# Editing a minibinder against bacterial peptide deformylase

The binder covers a surface of bacterial peptide deformylase where a proline-rich stretch near the N-terminus, a short central segment and the C-terminal region come together, mixing nonpolar side chains with charged ones. It is a 91-residue minibinder that faces this surface with its third and fourth helices. All structures and outcomes here are computed predictions of binding, not measurements.

Target sequence: MPVRPILLLPNPLLRQTAPPADWAAPDTARVIQDLWDTLDSHVGVGLAAPQIGESLRAIVVDATRARRPAANHGRLALLNPRILLAEGRISFREGCLSVPDLVAHISRAERVAVAALAPDGSPLTIEAEGFEAVILQHEIDHLNGQLFIDRVRRARDLKPRSA

Starting binder: KIEEALRLFRKFKREDRPDSKDLLEFILAFIGPDGELDLSGLDDDIARDMLLFFVRAAARYVDDPELRALIERFYRAFLKMIRRAEERRRR

Predicted structure:
């Protein structure tokens, strides 16, 4: 299964809203595997299908790769994820493989509840907090054509990634 | 010349989609007679605003290769300037 090229800005697919995934379609299973293969070959904790050139509502998240792990749900592959509830505020330094030169402190909800389908079509509700909640919000933004730079409140919070 | 470019930039911040001709005019205001970008005299906060604007806007102009190339040149120049400013703070 190939590692896919990661699309960079200004590729317009990164700014499009992805259509819903059909869990039963063979292409969906292939996209999920490509997401894992690609994420596992990079330093990162999540990846969304638009980042590998697939206009599809699919994400993978692996909060176990965090430097300081906390309670989390392990390796998640989610189809058609939707935020049901968002509470609190937390700020993390975020980066993105599709915007490799920049990082920023981004404020997001501290706790989220996310409804989705597992790859086998089973319905899921994920209640996440802290860093895992941030990852989920970041990856769901990709499905709506949104990037972390869109959430920068002050220009001084935007910084170059170290050379 | 920089004052004129700053006036155009403040206009752009109020708009969702700046006209590509106005954006080109803005970018060209920073190019000196030798064809090199001259960002001297920009405040660090203003430069960060401009970097953020160009990063957000880049995908909108994918069909205009000359403007896209100019946006990328400006992106790199602003990134370099801000990187130097960050290095000064750490010292």
């Amino acid at each position: 299964m190939p590692v896919r090229p990661i699309l960079l800005l200004p590729n317009p697919l990164l700014r499009q809203t992805a259509p819903p995934a059909d869990w039963a379609a063979p292409d969906t299973a292939r996209v999920i595997q490509d997401l894992w293969d690609t994420l596992d070959s990079h330093v990162g904790v999540g990846l969304a299908a638009p980042q590998i050139g697939e206009s599809l509502r699919a994400i993978v998240v692996d909060a176990t790769r965090a430097r300081r792990p906390a309670a989390n749900h392990g390796r998640l592959a989610l189809l058609n994820p939707r935020i049901l509830l968002a509470e609190g505020r937390i700020s993390f330094r975020e980066g993105c493989l599709s915007v490799p030169d920049l990082v920023a402190h981004i404020s997001r909800a501290e706790r989220v509840a996310v409804a989705a389908l597992a790859p086998d079509g089973s319905p899921l509700t994920i209640e996440a907090e802290g860093f895992e909640a941030v990852i989920l919000q970041h990856e769901i933004d990709h499905l709506n054509g949104q990037l972390f730079i869109d959430r920068v409140r002050r220009a001084r919070d935007l910084k170059p990634r170290s050379a | 010349k920089i004052e004129e470019a700053l006036r155009l930039f403040r206009k752009f911040k109020r708009e969702d989609r700046p006209d590509s001709k106005d954006l080109l005019e803005f970018i060209l205001a920073f190019i000196g007679p030798d064809g090199e970008l001259d960002l001297s005299g920009l405040d660090d906060d203003i430069a960060r605003d401009m970097l953020l604007f160009f990063v957000r806007a880049a995908a909108r102009y994918v069909d205009d290769p000359e403007l896209r190339a100019l946006i990328e040149r400006f992106y790199r120049a602003f990134l370099k300037m801000i990187r130097r400013a960050e290095e000064r703070r750490r010292r």

Each design edits the binder and is compared with the reference, the best design so far, which at first is the starting binder.

1. Editing arginine 56 to methionine, in helix 3, ranks far lower. Arg56 hydrogen bonds to the backbone of the target's Ile149 and Val152 and lies against Ile149 and Asp150, whereas the variant has no reliable bound position. Methionine keeps a long, flexible chain but cannot donate side-chain hydrogen bonds, which suggests that the polar tip of arginine matters.

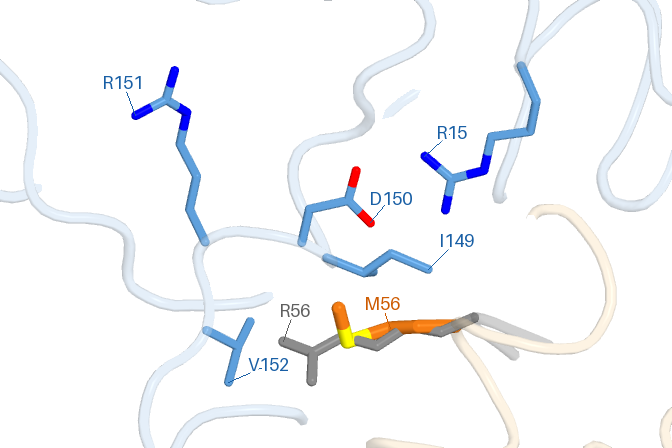
Arginine 56 to methionine near the target's Ile149, Asp150 and Val152, with the old side chain gray, the new one orange and target residues blue. In every panel, a dashed line is a polar contact in that particular model; the text goes by what most predictions agree on, which may be fewer bonds.

2. Valine 62 to histidine, in the loop after helix 3, is predicted to be advantageous and becomes the reference. Both side chains rest on the target's Pro12. A flat imidazole ring may fit against proline better than branched valine does, though the contacts alone do not explain the gain.

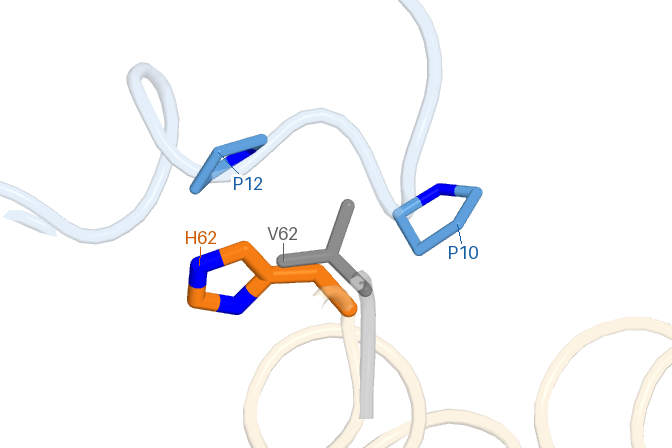
Valine 62 to histidine beside the target's Pro10 and Pro12.

3. With leucine 52 to isoleucine, the design ranks far lower. Leu52, in helix 3, nestles against the target's Val152 and Leu158, and its replacement leaves the complex uncertain. Isoleucine is equally large and nonpolar but branches closer to the backbone, so this patch probably selects for shape.

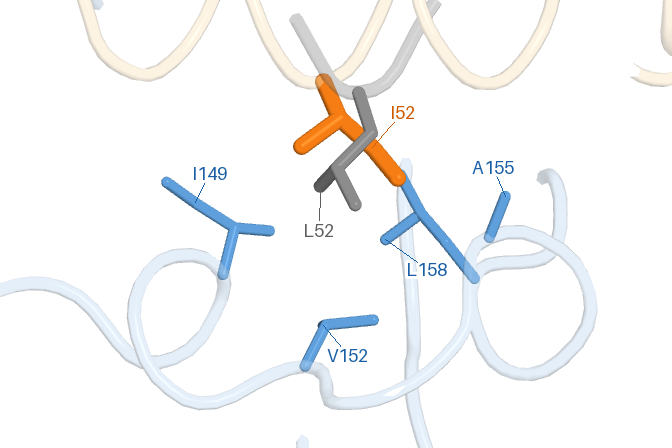
Leucine 52 to isoleucine among the target's Ile149, Val152, Ala155 and Leu158.

4. Glutamate 86 to tryptophan, in helix 4, is predicted to be severely damaging. Glu86 forms a salt bridge with the target's Lys159 and touches both it and Pro160, while the variant cannot be placed with confidence. Lost charge pairing or the bulk of the indole ring could be responsible.

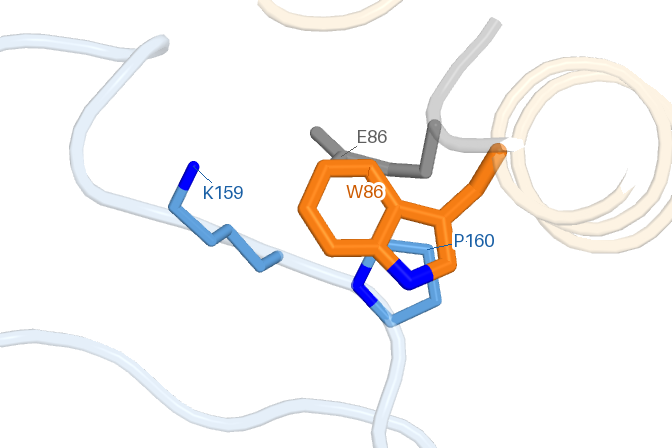
Glutamate 86 to tryptophan next to the target's Lys159 and Pro160.

5. Combining valine 55 to methionine, histidine 62 to valine, tyrosine 75 to glutamine and arginine 83 to tyrosine ranks far lower. Met55 keeps valine's contacts with the target's Leu102 and Ile149, reaches Leu9 and makes a backbone hydrogen bond to Arg15. Gln75, however, gives up tyrosine's hydrogen bond and packing with the target's Asp101 and only grazes Pro10. Positions 62 and 83 keep their proline partners, and no single edit can be blamed.

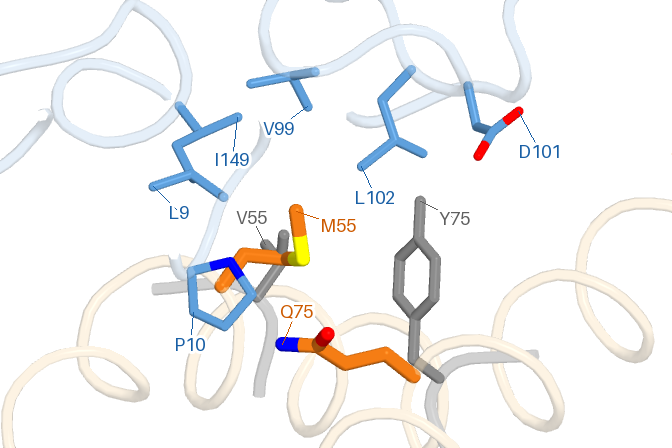
Valine 55 to methionine and tyrosine 75 to glutamine around the target's Leu9, Asp101, Leu102 and Ile149.

6. Tyrosine 75 to tryptophan, in helix 4, ranks lower. The larger ring settles on the target's Leu9 and Pro10, leaving behind the hydrogen bond and packing with Asp101. The new nonpolar contacts apparently do not make up for the way tyrosine fits this spot.

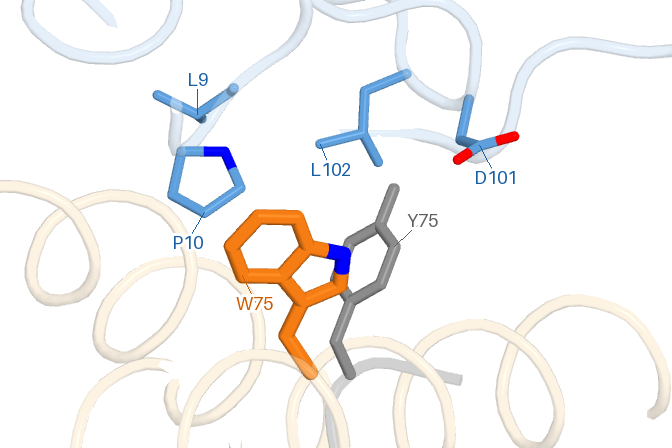
Tyrosine 75 to tryptophan with the target's Leu9, Pro10, Asp101 and Leu102.

7. Valine 55 to isoleucine, arginine 76 to lysine, leucine 79 to phenylalanine and glutamate 86 to aspartate are together predicted to be highly damaging. In the reference, Val55 meets the target's Leu102 and Ile149, Leu79 meets Asp101 and Pro160, and Arg76 and Glu86 pair with Asp101 and Lys159 respectively. The variant has no dependable binding mode. These edits look conservative, but they enlarge the nonpolar residues and shorten the charged ones, and either could upset the fit.

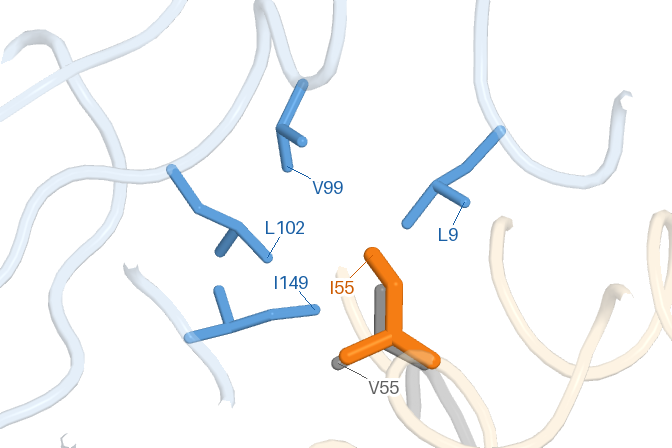
Valine 55 to isoleucine among the target's Leu9, Val99, Leu102 and Ile149.

8. A design with leucine 52 to tyrosine, arginine 56 to leucine, histidine 62 to methionine and isoleucine 82 to threonine ranks far lower. Its placement is uncertain, and Ile82's contact with the target's Pro160 is among those in doubt. Tyrosine brings a large ring to the Val152 and Leu158 patch, and leucine cannot reproduce arginine's hydrogen bonds. Both are plausible causes, given designs 1 and 3, but neither is isolated.

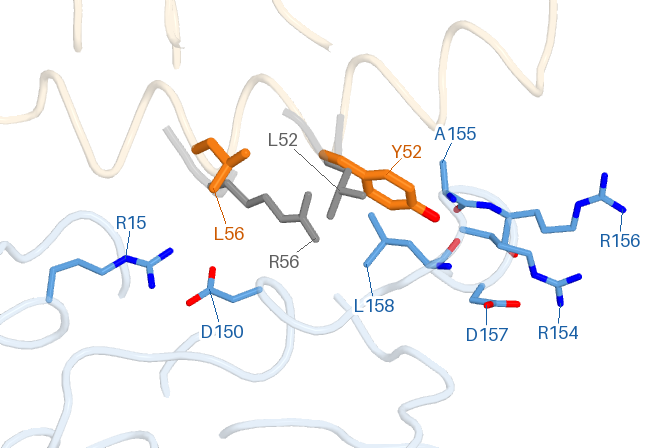
Leucine 52 to tyrosine and arginine 56 to leucine, laid onto the earlier design's pose near the target's Asp150, Ala155 and Leu158.

9. Arginine 56 to glutamate also ranks far lower, with no credible complex. In the reference, Arg56 hydrogen bonds to the backbone of the target's Ile149, Asp150 and Val152, where a short helix ends. Helix ends of this kind expose carbonyl oxygens, which suit a positively charged donor. Glutamate, like methionine and leucine, cannot fill that role and may also be repelled by Asp150.

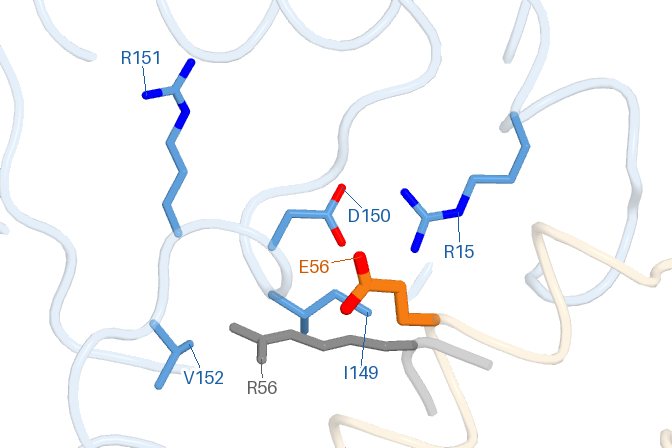
Arginine 56 to glutamate, laid onto the earlier design's pose beside the target's Ile149, Asp150 and Val152.

10. Pairing valine 55 to alanine with leucine 79 to isoleucine is predicted to be damaging. Ala55 only brushes the target's Leu9, Arg15 and Ile149, where valine sits firmly on Leu102 and Ile149. Ile79 keeps the target's Asp101 but loses Pro160, and the binder's Tyr75 loses its hydrogen bond. Thinner packing in this setting may explain the drop.

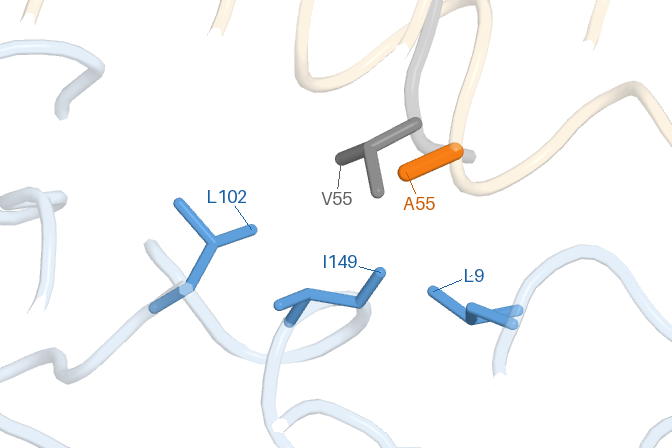
Valine 55 to alanine facing the target's Leu9, Leu102 and Ile149.

11. Leucine 52 to valine, valine 55 to leucine, histidine 62 to valine and tyrosine 75 to lysine jointly rank far lower. No trustworthy arrangement emerges. Swapping leucine and valine preserves the composition of helix 3 but moves bulk from the target's Val152 and Leu158 toward Leu102 and Ile149. The rings facing the target's Pro12 and Asp101 go too, so the cause remains open.

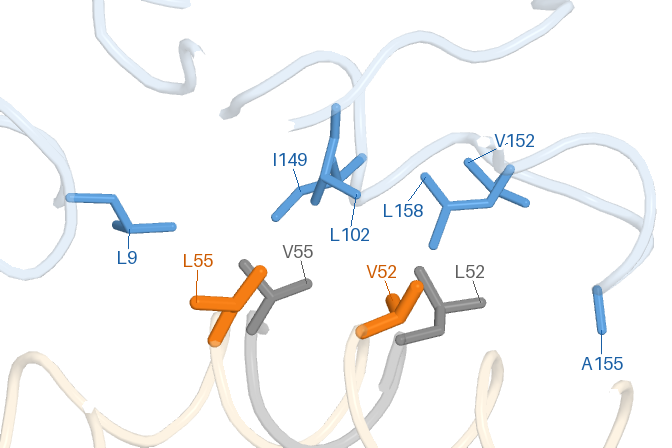
Valine 55 to leucine and leucine 52 to valine against the target's Leu102, Ile149, Val152 and Leu158.

12. Alanine 59 to isoleucine, in helix 3, is predicted to be strongly damaging. Ala59 sits against the target's Pro10, and with isoleucine there the binder finds no convincing position. There is probably too little room for a large, branched side chain.

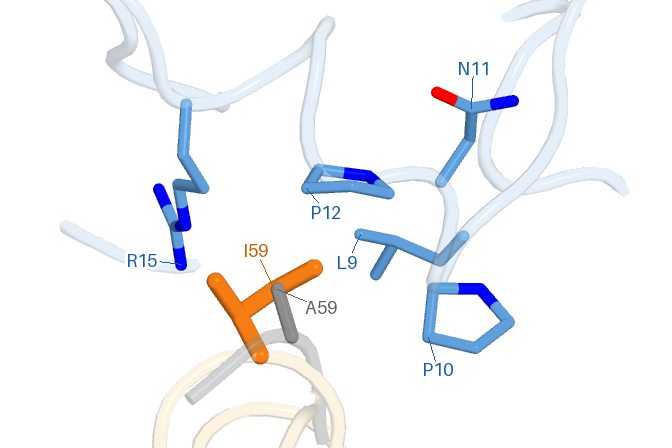
Alanine 59 to isoleucine near the target's Pro10, Asn11, Pro12 and Arg15.

13. Alanine 59 to serine with glutamate 72 to methionine ranks higher, and both edits carry forward. Ser59 stays small while hydrogen bonding to and resting on the target's Arg15. Met72, in helix 4, covers the target's Pro10, where glutamate has no lasting contact, and the binder's Arg68 joins it. Either edit could supply the gain. The binder's Tyr75 shifts from the target's Asp101 to Leu102, so its hydrogen bond appears dispensable here.

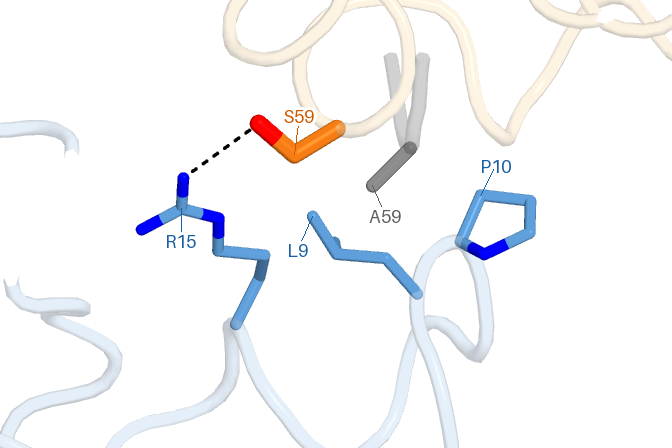
Alanine 59 to serine with the target's Leu9, Pro10 and Arg15.

14. The combination of isoleucine 82 to methionine, glutamate 86 to leucine and arginine 90 to leucine ranks lower. Met82 still lies on the target's Pro160. Glu86 and Arg90 only skim Pro160 and Ser162 in this reference, and the leucines make no persistent contact. Such small contact changes say little about the loss, although exposing nonpolar groups at the end of helix 4 may be unfavorable.

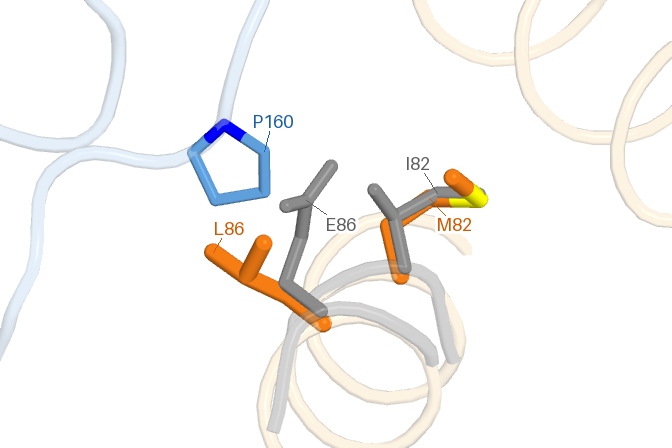
Isoleucine 82 to methionine and glutamate 86 to leucine by the target's Pro160.

15. Aspartate 49 to tryptophan plus glutamate 86 to isoleucine is predicted to be damaging. Trp49 spreads over the target's Arg153, Arg154 and Ala155, where aspartate hardly reaches Ala155, and Ile86 meets Pro160. Meanwhile the binder's Arg56 loses its hydrogen bond to Val152, and its Arg83 loses a salt bridge to Asp101. Extra packing at the rim may come at the expense of more useful polar contacts.

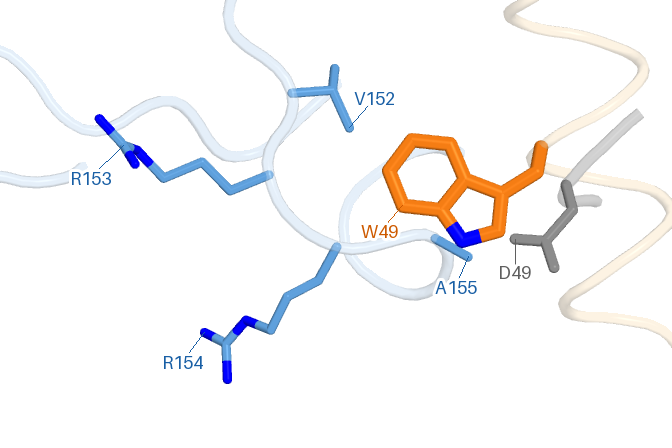
Aspartate 49 to tryptophan over the target's Arg153, Arg154 and Ala155.

16. Arginine 48 to histidine, in helix 3, ranks higher and gives the new reference. His48 stays against the target's Ala155 and Arg156 but lacks arginine's hydrogen bond to the Leu158 backbone. The binder's Asp44 and Asp45 both gain salt bridges with Arg156. Removing a positive charge beside that arginine plausibly helps it pair with the acids.

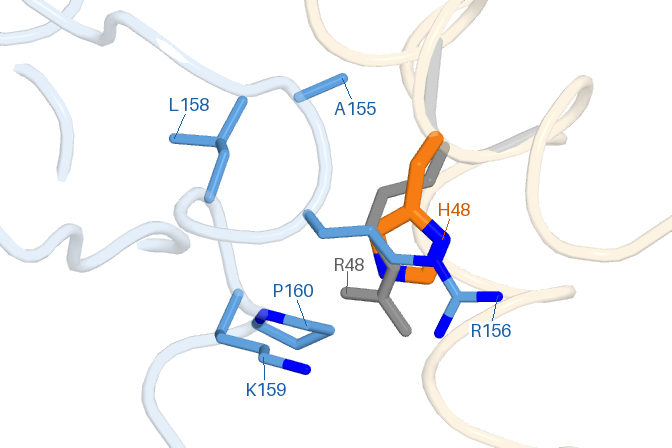
Arginine 48 to histidine next to the target's Ala155, Arg156 and Leu158.

17. Leucine 24 to alanine, valine 55 to alanine and arginine 68 to threonine are together predicted to be advantageous, and all are kept. Position 24, in helix 2, has no regular target contact, and Thr68 retains arginine's contact with the target's Pro10. Ala55 again touches the target only lightly, but the binder's Leu51 gains Leu102, Ala58 gains Pro10, and Arg56 adds a backbone hydrogen bond to Arg15. Set beside design 10, this suggests that the value of Ala55 depends on its neighbors, though its own effect is not isolated.

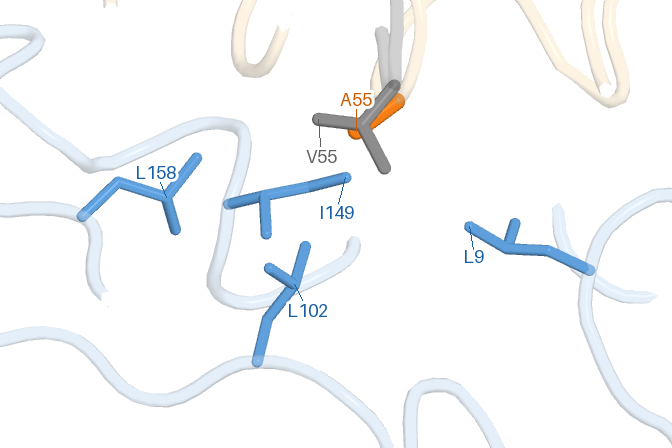
Valine 55 to alanine among the target's Leu9, Leu102, Ile149 and Leu158.

18. With alanine 58 to valine, arginine 76 to tyrosine, leucine 79 to isoleucine and glutamate 87 to arginine, the design ranks higher and becomes the reference. Val58 puts more nonpolar surface against the target's Leu9 and Pro10. Ile79 adds Leu102 and, unlike in design 10, keeps both Asp101 and Pro160. Tyr76 only grazes the target's Asp101, and position 87 stays clear of the target. Fuller packing is a reasonable explanation, but the credit cannot be divided.

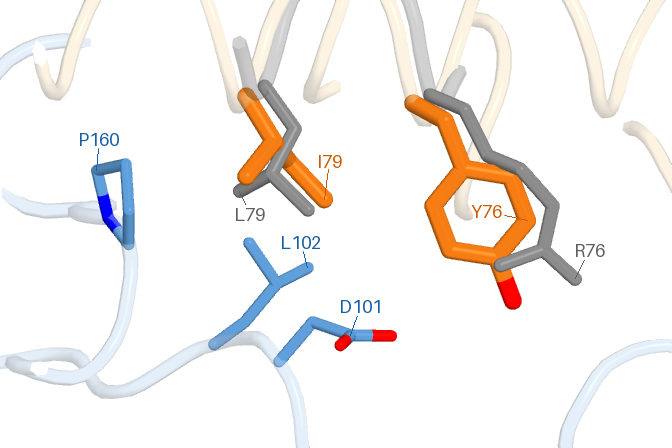
Leucine 79 to isoleucine and arginine 76 to tyrosine near the target's Asp101, Leu102 and Pro160.

Design 18 is the best overall, carrying the edits of designs 2, 13, 16, 17 and 18. It ranks far higher than the starting binder, and its interface is predicted with confidence.

Final binder: KIEEALRLFRKFKREDRPDSKDLAEFILAFIGPDGELDLSGLDDDIAHDMLLFFARAVSRYHDDPELTALIMRFYYAFIKMIRRAERRRRR

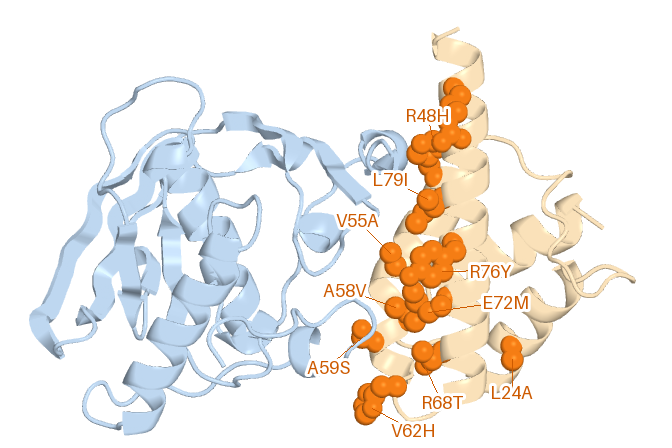
The final complex, with the target pale blue, the binder pale orange and side chains that differ from the start as orange spheres.

For this target, the predictions favor a binder anchored by helix 3, with Arg56 donating hydrogen bonds to the backbone of the target's Ile149, Asp150 and Val152, and Leu52 fitted against Val152, Ala155 and Leu158. Every design that replaces either ranks far lower. Near the target's Arg156, they favor acids at binder positions 44 and 45 and histidine over arginine at 48.

Around the target's Leu9, Pro10, Pro12 and Arg15, the preferred binder has a small residue at 59, histidine at 62, and Val58, Thr68 and Met72 covering Pro10, although those last three are only tested alongside other edits. Along helix 4, the predictions favor tyrosine at 75, facing the target's Leu9, Asp101 and Leu102, and aliphatic side chains at 79 and 82 against Pro160.

They argue against bulk at binder position 59 and, less firmly because the edits are grouped, against anything larger than valine at 55 or trading charged rim residues such as Asp49 and Glu86 for nonpolar ones. Added contact alone is not enough to rank higher, and shape and hydrogen bonding at the anchor positions appear to matter more.